Engineer: The target is a CesD/SycD/LcrH family type III secretion system chaperone from Pandoraea.

Target sequence: MMAAMSLDTAPPAPGADEAPAILSRFFESGGALRMLADLDEADLARVRAHACHRFAQGQIAAAQRVYFVLATLDQWSFDDWFGLGLCYQRLGQHEQALPCFAKAGLIHASDPRPPYLAGMSYEHAGNREFASKSYDATLRICAQQPQHDKLARSARARRDALNAPSDNTST

Starting minibinder: DFEEVLEEAFKDSGLKPELFDMFFGLDPEDIKFFIKFYEKKLKKTKNPFSKMFLKIMIKTLKSL

Here is the predicted structure of the unmutated complex.
């Protein structure tokens, strides 16, 4: 039996018409670019170790570029989105840090660190409303998780400082 | 073709680099690191699609 042409097109130009659909389904099913490159976790761990080394040496811009490659290769990596966000934050690039922390928080919704760091970036960018909401989200995640009590206290203190009425105390 | 397909697949990542623009801005030592890293992986990879993808990545890095 001759295989039917994909969508009645000429022989396998799946790269022409069918490959976008096939790869789109692959990524919709949770596939990552690193799988297409045959990169396993040990491979990514070596690259991540290189990024960590750059970060520890204070070479934050270089570390940021390596973390960017890592997050591009595996969009499901909490560590690489989190590391990329930290690099952007250390560089003062809060507009770029915030989406990274959002991605990390979606991957590990029970980790209170991404919304806490997002709150700090909103605070540095002067967005008090979103900073307060981010610390509220941190507190909701920390609830009923005693291992996070220290972070919860810090988030509460930052949120309360933002929400305190200024009172216009005379200086 | 493969680049176009991969670019389509990256639409929803929240990062929208052109597939090979992810290497833009690497310092020279990191470019060398990635070239050696991908060349080592290429030697061990058997899948023809993955080999082609790795060769394109290496070519891109060497052109920087």
């Amino acid at each position: 039996m001759m295989a039917a042409m994909s969508l009645d097109t000429a022989p396998p130009a799946p790269g022409a018409d069918e490959a976008p659909a096939i790869l789109s389904r692959f990524f919709e099913s949770g596939g990552a670019l690193r799988m297409l490159a045959d990169l396993d976790e040990a491979d990514l761990a070596r690259v991540r170790a290189h990024a960590c080394h750059r970060f520890a040496q204070g070479q934050i811009a270089a570390a940021q570029r390596v973390y960017f490659v890592l997050a591009t290769l595996d969009q499901w990596s909490f560590d690489d989105w989190f590391g990329l966000g930290l690099c952007y934050q250390r560089l003062g690039q809060h507009e770029q840090a915030l989406p990274c922390f959002a991605k990390a928080g979606l991957i590990h919704a029970s980790d209170p660190r991404p919304p806490y760091l997002a709150g700090m970036s909103y605070e540095h960018a002067g967005n008090r409303e979103f900073a307060s909401k981010s610390y509220d989200a941190t507190l909701r995640i920390c609830a009923q998780q005693p291992q996070h009590d220290k972070l919860a206290r810090s988030a509460r203190a930052r949120r309360d400082a933002l929400n305190a009425p200024s009172d216009n105390t005379s200086t | 073709d493969f680049e176009e397909v991969l670019e389509e697949a990256f639409k929803d990542s929240g990062l929208k680099p052109e597939l090979f623009d992810m290497f833009f801005g690497l310092d020279p030592e990191d470019i060398k690191f990635f070239i050696k890293f991908y060349e080592k992986k290429l030697k061990k990879t058997k899948n023809p699609f993955s080999k082609m993808f790795l060769k394109i990545m290496i070519k891109t890095l060497k052109s920087l």

Analyst: Nothing here is measured in a lab: the structures are predicted, and each effect is judged by a computed score for the interface.

Engineer: Trial 1 makes the binder substitutions S13E, F23V, K41H and F53S. How does it fare?

Analyst: It scores far below the starting design, which remains the template, the best design so far. Originally, binder Lys41 forms a salt bridge with target Asp43 and a hydrogen bond to the backbone of target Asp38, while both phenylalanines cover hydrophobic surface. Histidine is shorter and mostly neutral, so it may fail to replace lysine, but the variant has no reliable placement to inspect.

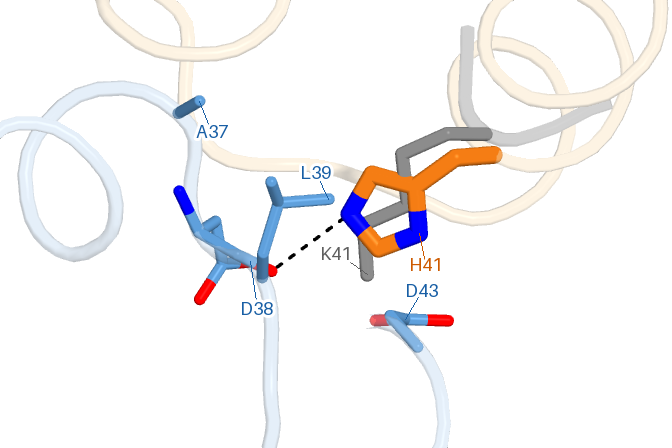
K41H, with the old side chain gray, the new one orange, and target Ala37, Asp38, Leu39 and Asp43 blue. In every panel, a dashed line is a polar contact in that particular model; a bond that most other predictions lack is treated as absent in the text.

Engineer: What about D1E, L6F, D30E and F37N in trial 2?

Analyst: That is far inferior by the score. Binder Glu30 preserves the bonds to target His50 and Arg54. Binder Phe37, however, lies against target Leu39, Asp43 and Val47, whereas asparagine only grazes target Arg46. Losing that hydrophobic cover is a plausible cause, though helix 1 also loses contacts.

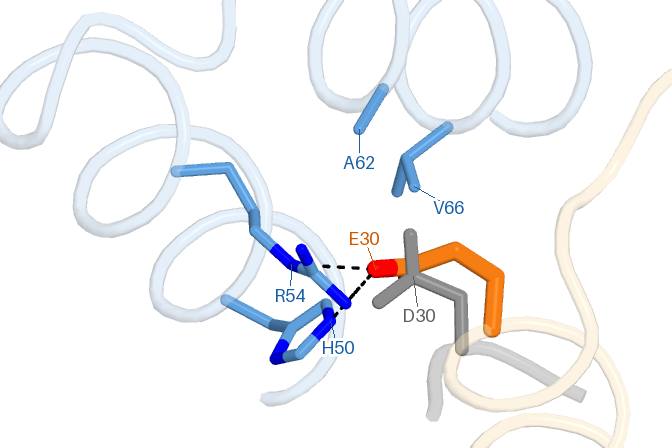
D30E beside target His50, Arg54, Ala62 and Val66.

Engineer: Trial 3 has D1F, A9Y, L15D and F37I.

Analyst: It scores about level with the template, which stays. Binder Tyr9 reaches target Ala16, Ala19 and Pro20, where alanine has no lasting contact. Binder Ile37 trades the phenylalanine's partners for target Arg46. Gains may offset losses, or isoleucine may simply be hydrophobic enough.

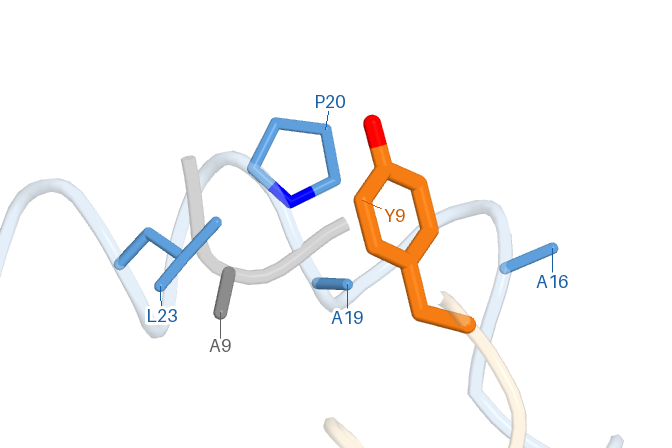
A9Y near target Ala16, Ala19, Pro20 and Leu23, with the old binder laid onto the new pose.

Engineer: And trial 4, with L6F, D21E, E29K and M52H?

Analyst: This scores above the template, so all four substitutions carry forward. None of the new side chains does more than brush the target, so their own contacts do not explain the gain. Elsewhere, binder Ala9, Leu26 and Asp30 pick up target Ala19, Val69 and Val66 respectively, while some packing by helices 1 and 2 disappears.

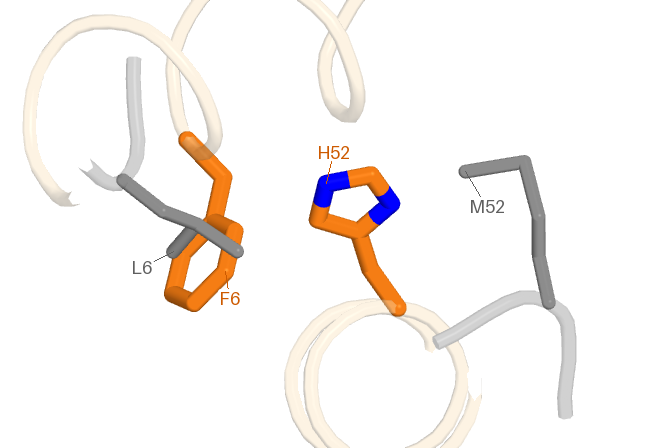
L6F and M52H, with the old binder laid onto the new pose and no target residue close enough to draw.

Engineer: Trial 5 brings F10I, E21R, M22E and L26E.

Analyst: The score falls far below the template's, and no dependable complex emerges. In the template, binder Met22 rests on target Leu33, Val69, Thr72 and Leu73, and binder Leu26 on target Arg65 and Val69. Burying carboxylates against this largely nonpolar patch probably costs too much, since they must shed their water.

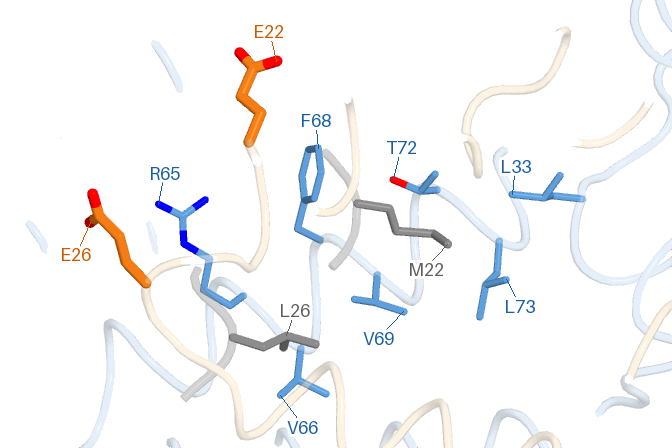
M22E and L26E laid onto the earlier pose, near target Leu33, Arg65, Val69, Thr72 and Leu73.

Engineer: What do F23W, L26Y, D30W and S50K do in trial 6?

Analyst: They leave the design far inferior by the score, with its position uncertain. In the template, binder Phe23 and Leu26 share target Val69, binder Asp30 bonds to target His50 and Arg54, and binder Ser50 hydrogen-bonds to the backbone of target Leu36. Every replacement is larger, which suggests crowding.

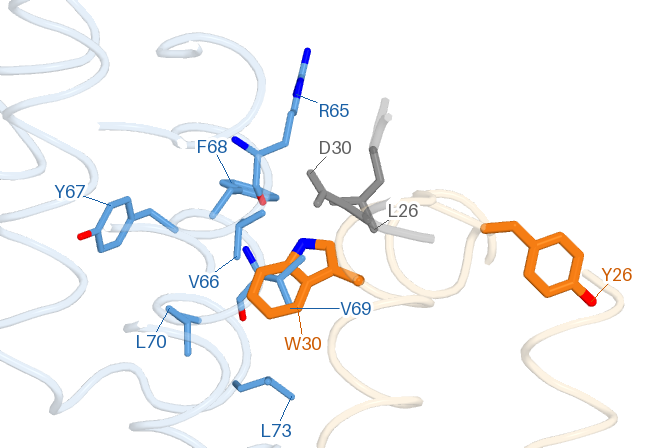
D30W and L26Y laid onto the earlier pose, near target Arg65, Val66, Phe68 and Val69.

Engineer: Trial 7 combines F23Y, F33L, Y38S and N47H.

Analyst: The score is essentially unchanged, and the template stays. Binder Tyr23 still meets target Val69, so the added hydroxyl seems tolerated. Binder Leu33 keeps target His50 but gives up Val47, and binder Ser38 loses target Leu39. New contacts from binder His47 to target Leu7 and Asp38 may compensate.

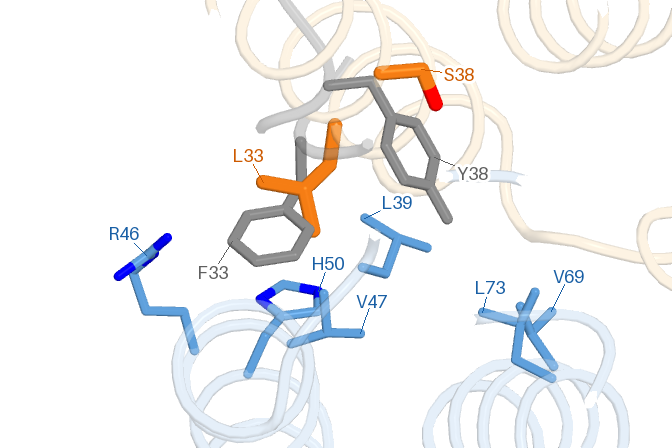
F33L and Y38S with target Leu39, Val47 and His50.

Engineer: How about F2L, L15F, L19Q and E21F in trial 8?

Analyst: That set scores below the template. Binder position 15 shifts from target Phe27 to Leu23, and binder Leu26 loses target Val69. Binder Gln19 also puts a polar amide at the edge of target Phe27 and Leu33, which may suit that greasy surface less than leucine does.

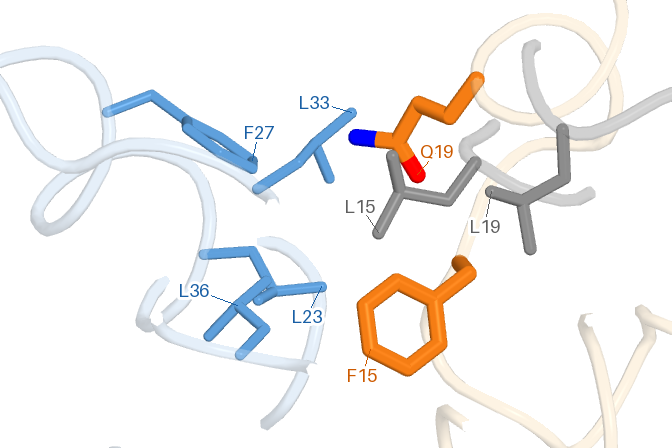
L15F and L19Q near target Leu23, Phe27, Leu33 and Leu36.

Engineer: Trial 9 uses L15I, L26F, D30S and K41E.

Analyst: By the score it is far inferior, and the binder cannot be placed with confidence. The substitutions remove the binder's half of two salt bridges, from Asp30 to target Arg54 and from Lys41 to target Asp43. Binder Glu41 would also face the target's acidic Asp38 and Asp43, making repulsion a likely contributor.

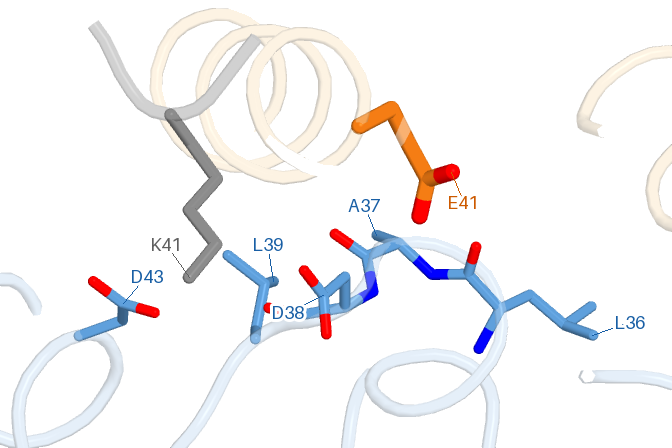
K41E laid onto the earlier pose, beside target Asp38, Leu39 and Asp43.

Engineer: What happens with A9V, T45R, F49W and F53M in trial 10?

Analyst: It comes in below the template's score. Binder Arg45 gains a salt bridge and a backbone hydrogen bond with target Asp38, binder Met53 keeps the phenylalanine's partners, and binder position 49 moves from target Leu36 to Leu23. Meanwhile, binder Lys41 and Ser50 both lose their hydrogen bonds to the target backbone, which may outweigh the additions.

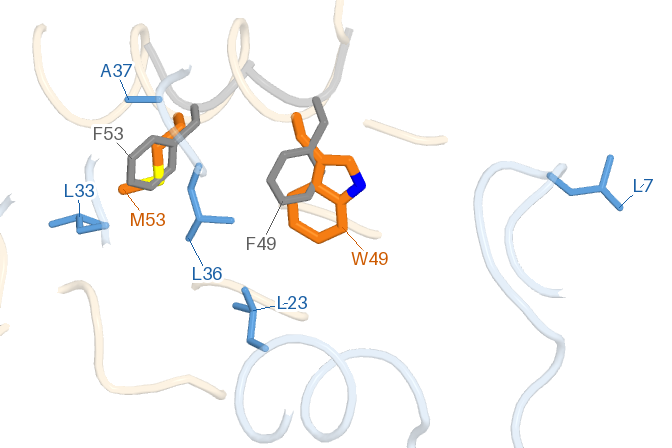
F49W and F53M with target Leu23, Leu33, Leu36 and Ala37.

Engineer: Trial 11 is V5F, M22S, N47D and L54A.

Analyst: The variant scores far below the template. Binder Ser22 touches target Phe68 and Val69 but lacks methionine's reach to target Leu33, Thr72 and Leu73. Binder Ala54 loses leucine's contact with target Ala37. Both shortenings plausibly leave hydrophobic surface poorly covered, although neither is tested alone.

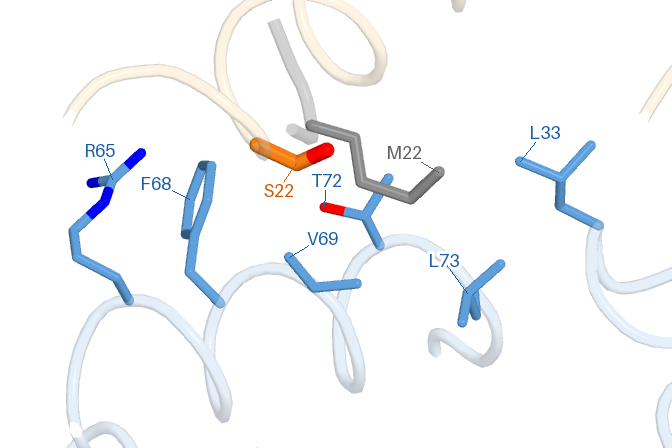
M22S among target Leu33, Phe68, Val69, Thr72 and Leu73.

Engineer: And F6L, T45V, F49V and F53A in trial 12?

Analyst: Far inferior by the score. Binder Val45 loses threonine's contact with target Asp38. Binder Val49 leaves target Leu36 for Pro14, Ala19, Ile22 and Leu23, while binder Ala53 keeps target Leu36 but exchanges Leu33 and Ala37 for Leu23. Shrinking both rings together appears to rearrange how helix 4 meets the target.

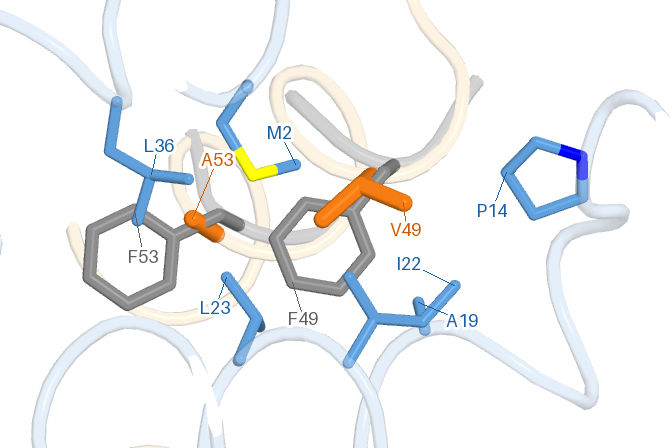
F49V and F53A near target Pro14, Ala19, Ile22, Leu23 and Leu36, with the old binder laid onto the new pose.

Engineer: Trial 13 has E18M, L19I, F53V and M57H.

Analyst: It is superior by the score and becomes the template, with all four substitutions kept. Binder Met18 settles on target Phe27 and Leu33, where glutamate has no stable contact. Binder Val53 retains target Leu36 and Ala37, and binder His57 takes up target Leu33, which position 53 releases. Binder Phe10 also gains target Ala19 and Leu23. The added hydrophobic cover from methionine is a reasonable explanation, but the credit belongs to the group.

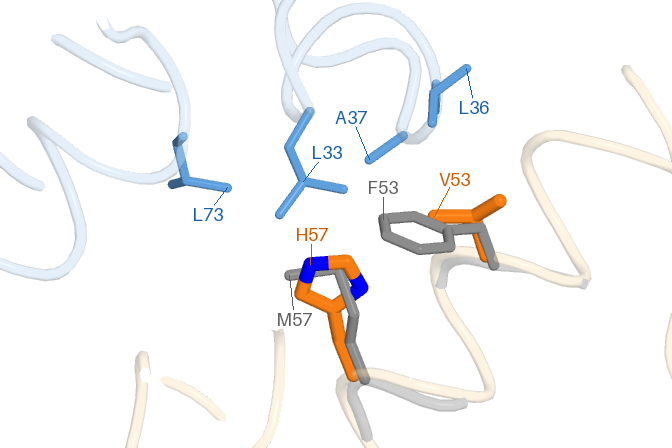
F53V and M57H with target Leu33, Leu36, Ala37 and Leu73.

Engineer: How does trial 14 do, with A9M, M18Q, L26S and T45N?

Analyst: It scores below the new template. Binder Gln18 loses methionine's close fit on target Phe27 and Leu33, and binder Ser26 loses target Val69 and only skims Arg65. Binder Met9 adds packing and binder Asn45 hydrogen-bonds to target Asp38, apparently too little to repay turning two hydrophobic contacts polar.

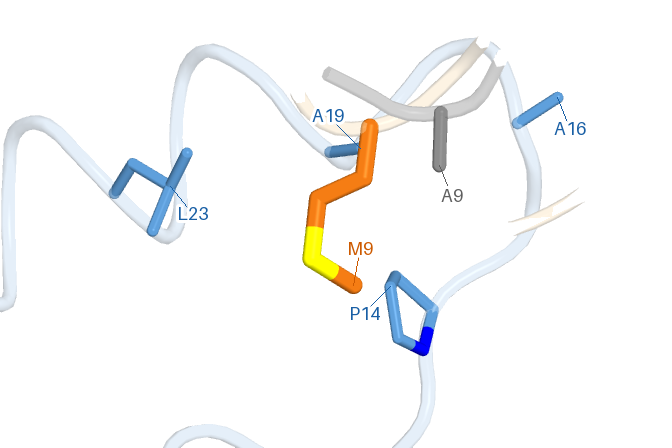
A9M near target Pro14, Ala16, Ala19 and Leu23.

Engineer: Trial 15 makes F24S, D30S, F34M and Y38F.

Analyst: The score is about even, so nothing carries forward. Binder Ser30 hydrogen-bonds to target His50 and Arg54, suggesting that aspartate's charge is dispensable and that D30S alone is unlikely to explain trial 9. Binder Met34 keeps target Val47 and Val69, while binder Leu26 picks up the target Val66 contact that positions 30 and 34 drop.

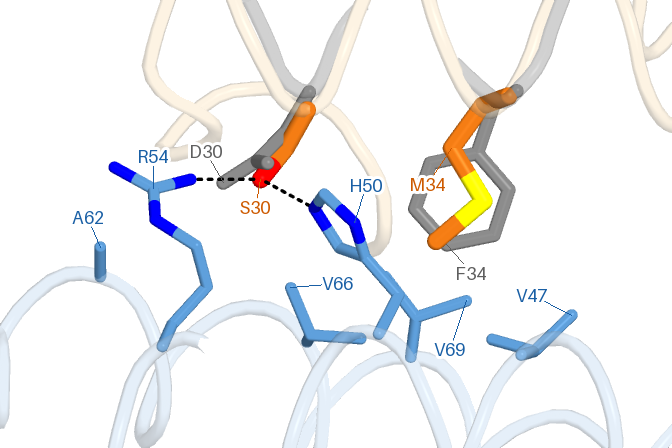
D30S and F34M with target Val47, His50, Arg54, Val66 and Val69.

Engineer: What of F10D, I19L, F24V and K41R in trial 16?

Analyst: They roughly tie with the template, which stays. Binder Arg41 preserves lysine's hydrogen bond and salt bridge and adds a bridge to target Asp38, consistent with a preference for a long, positive side chain. Binder Asp10 loses target Ala19 and Leu23, and binder Val24 loses the backbone hydrogen bond to target Arg65, with no evident net cost.

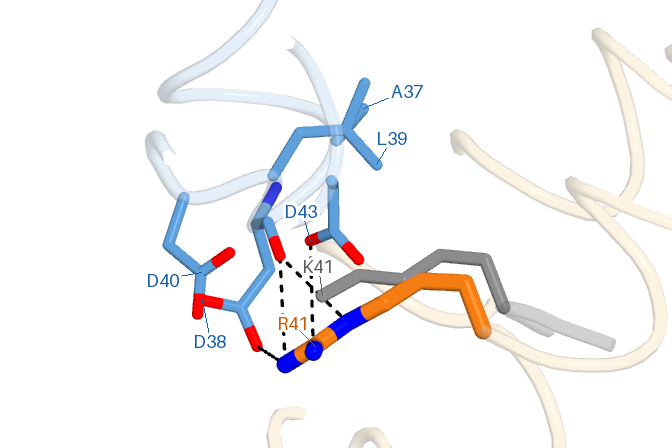
K41R beside target Asp38, Leu39 and Asp43.

Engineer: Trial 17 brings E7D, F24S, Y38F and F49V.

Analyst: Its score hardly moves, and the template is retained. Binder Ser24 still bonds to target Arg65 through its own backbone, which needs no particular side chain. Binder Val49 loses target Leu36, so that ring seems optional here, hinting that F49V alone does not account for trial 12.

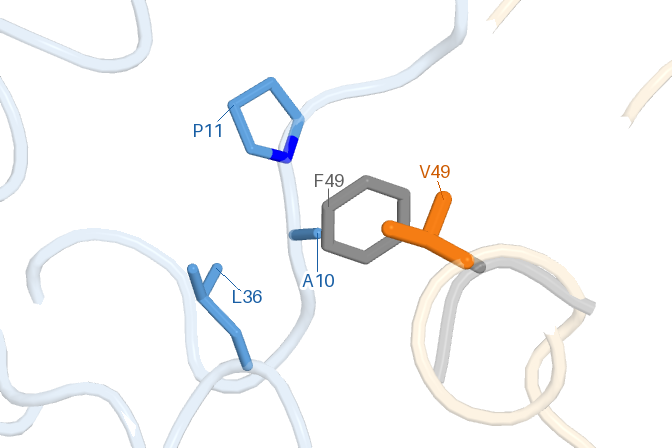
F49V with target Ala10, Pro11 and Leu36.

Engineer: And trial 18, with D12G, F34Q, F37Y and S50N?

Analyst: It scores far below the template and yields no trustworthy arrangement. In the template, binder Phe34 covers target Val47, Val66 and Val69, and binder Phe37 covers target Leu39, Asp43 and Val47. An amide and a hydroxyl may be hard to bury there, and asparagine may disturb binder Ser50's hydrogen bond to target Leu36.

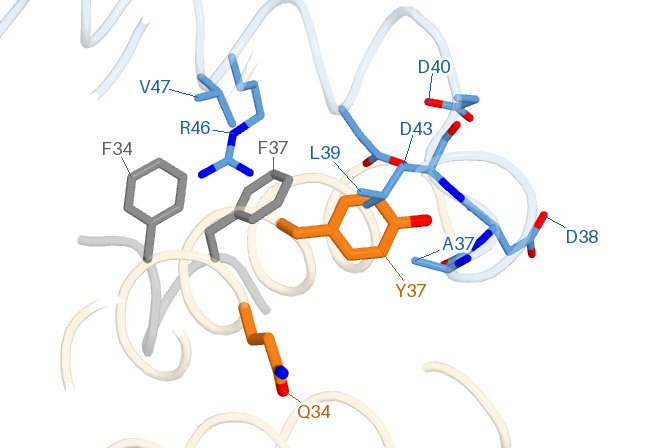
F37Y and F34Q laid onto the earlier pose, near target Leu39, Asp43, Arg46 and Val47.

Engineer: Trial 19 combines E8K, F24L, F37W and L54R.

Analyst: The result is inferior by the score. Binder Trp37 keeps phenylalanine's partners, adding target Leu44 and a hydrogen bond to the backbone of target Asp43. Binder Arg54 adds bonds to the backbone of target Ala37 and Asp38. Yet binder Lys41 loses its hold on target Asp38 and Leu39, so the larger neighbours may displace it.

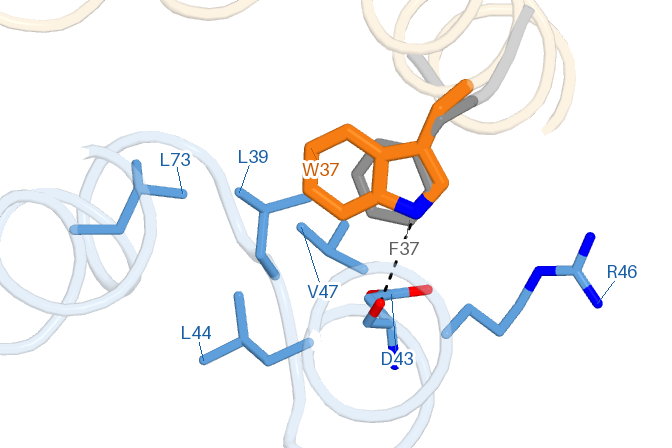
F37W with target Leu39, Asp43, Leu44 and Val47.

Engineer: Which design is best overall?

Analyst: The one from trial 13, carrying L6F, E18M, L19I, D21E, E29K, M52H, F53V and M57H. It scores far above the start, and its interface is confidently predicted.

Final sequence: DFEEVFEEAFKDSGLKPMIFEMFFGLDPKDIKFFIKFYEKKLKKTKNPFSKHVLKIHIKTLKSL

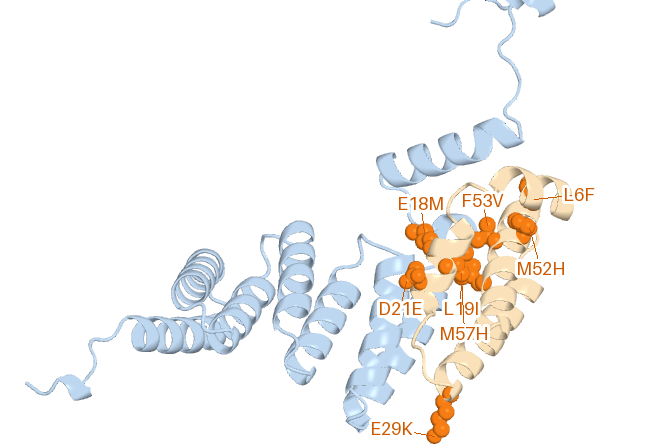
The whole final complex, with the target pale blue, the binder pale orange, and side chains that differ from the start as orange spheres.

Engineer: What does this target want from a binder?

Analyst: The substitutions come in groups, so each preference is an inference. The predictions favor a hydrophobic core of contacts, with binder Met22 and Leu26 around target Val69, and binder Phe34 and Phe37 around target Val47. Methionine at binder position 34 and isoleucine at 37 appear tolerable. Binder Met18, Val53, Leu54 and His57 extend the cover over target Phe27, Leu33, Leu36 and Ala37.

Among polar contacts, they favor lysine or arginine at binder position 41, facing target Asp38 and Asp43, and a small binder Ser50 against the backbone of target Leu36. Aspartate or serine at binder position 30 suits target His50 and Arg54. The side chains at binder positions 10, 24 and 49 seem less important.

The predictions disfavor polar replacements at binder positions 22, 26, 34 and 37, an acid at 41, alanine or serine at 53, and large rings at 26 or 30. They also disfavor designs that add new bonds at the expense of those binder Lys41 and Ser50 already make to the target backbone.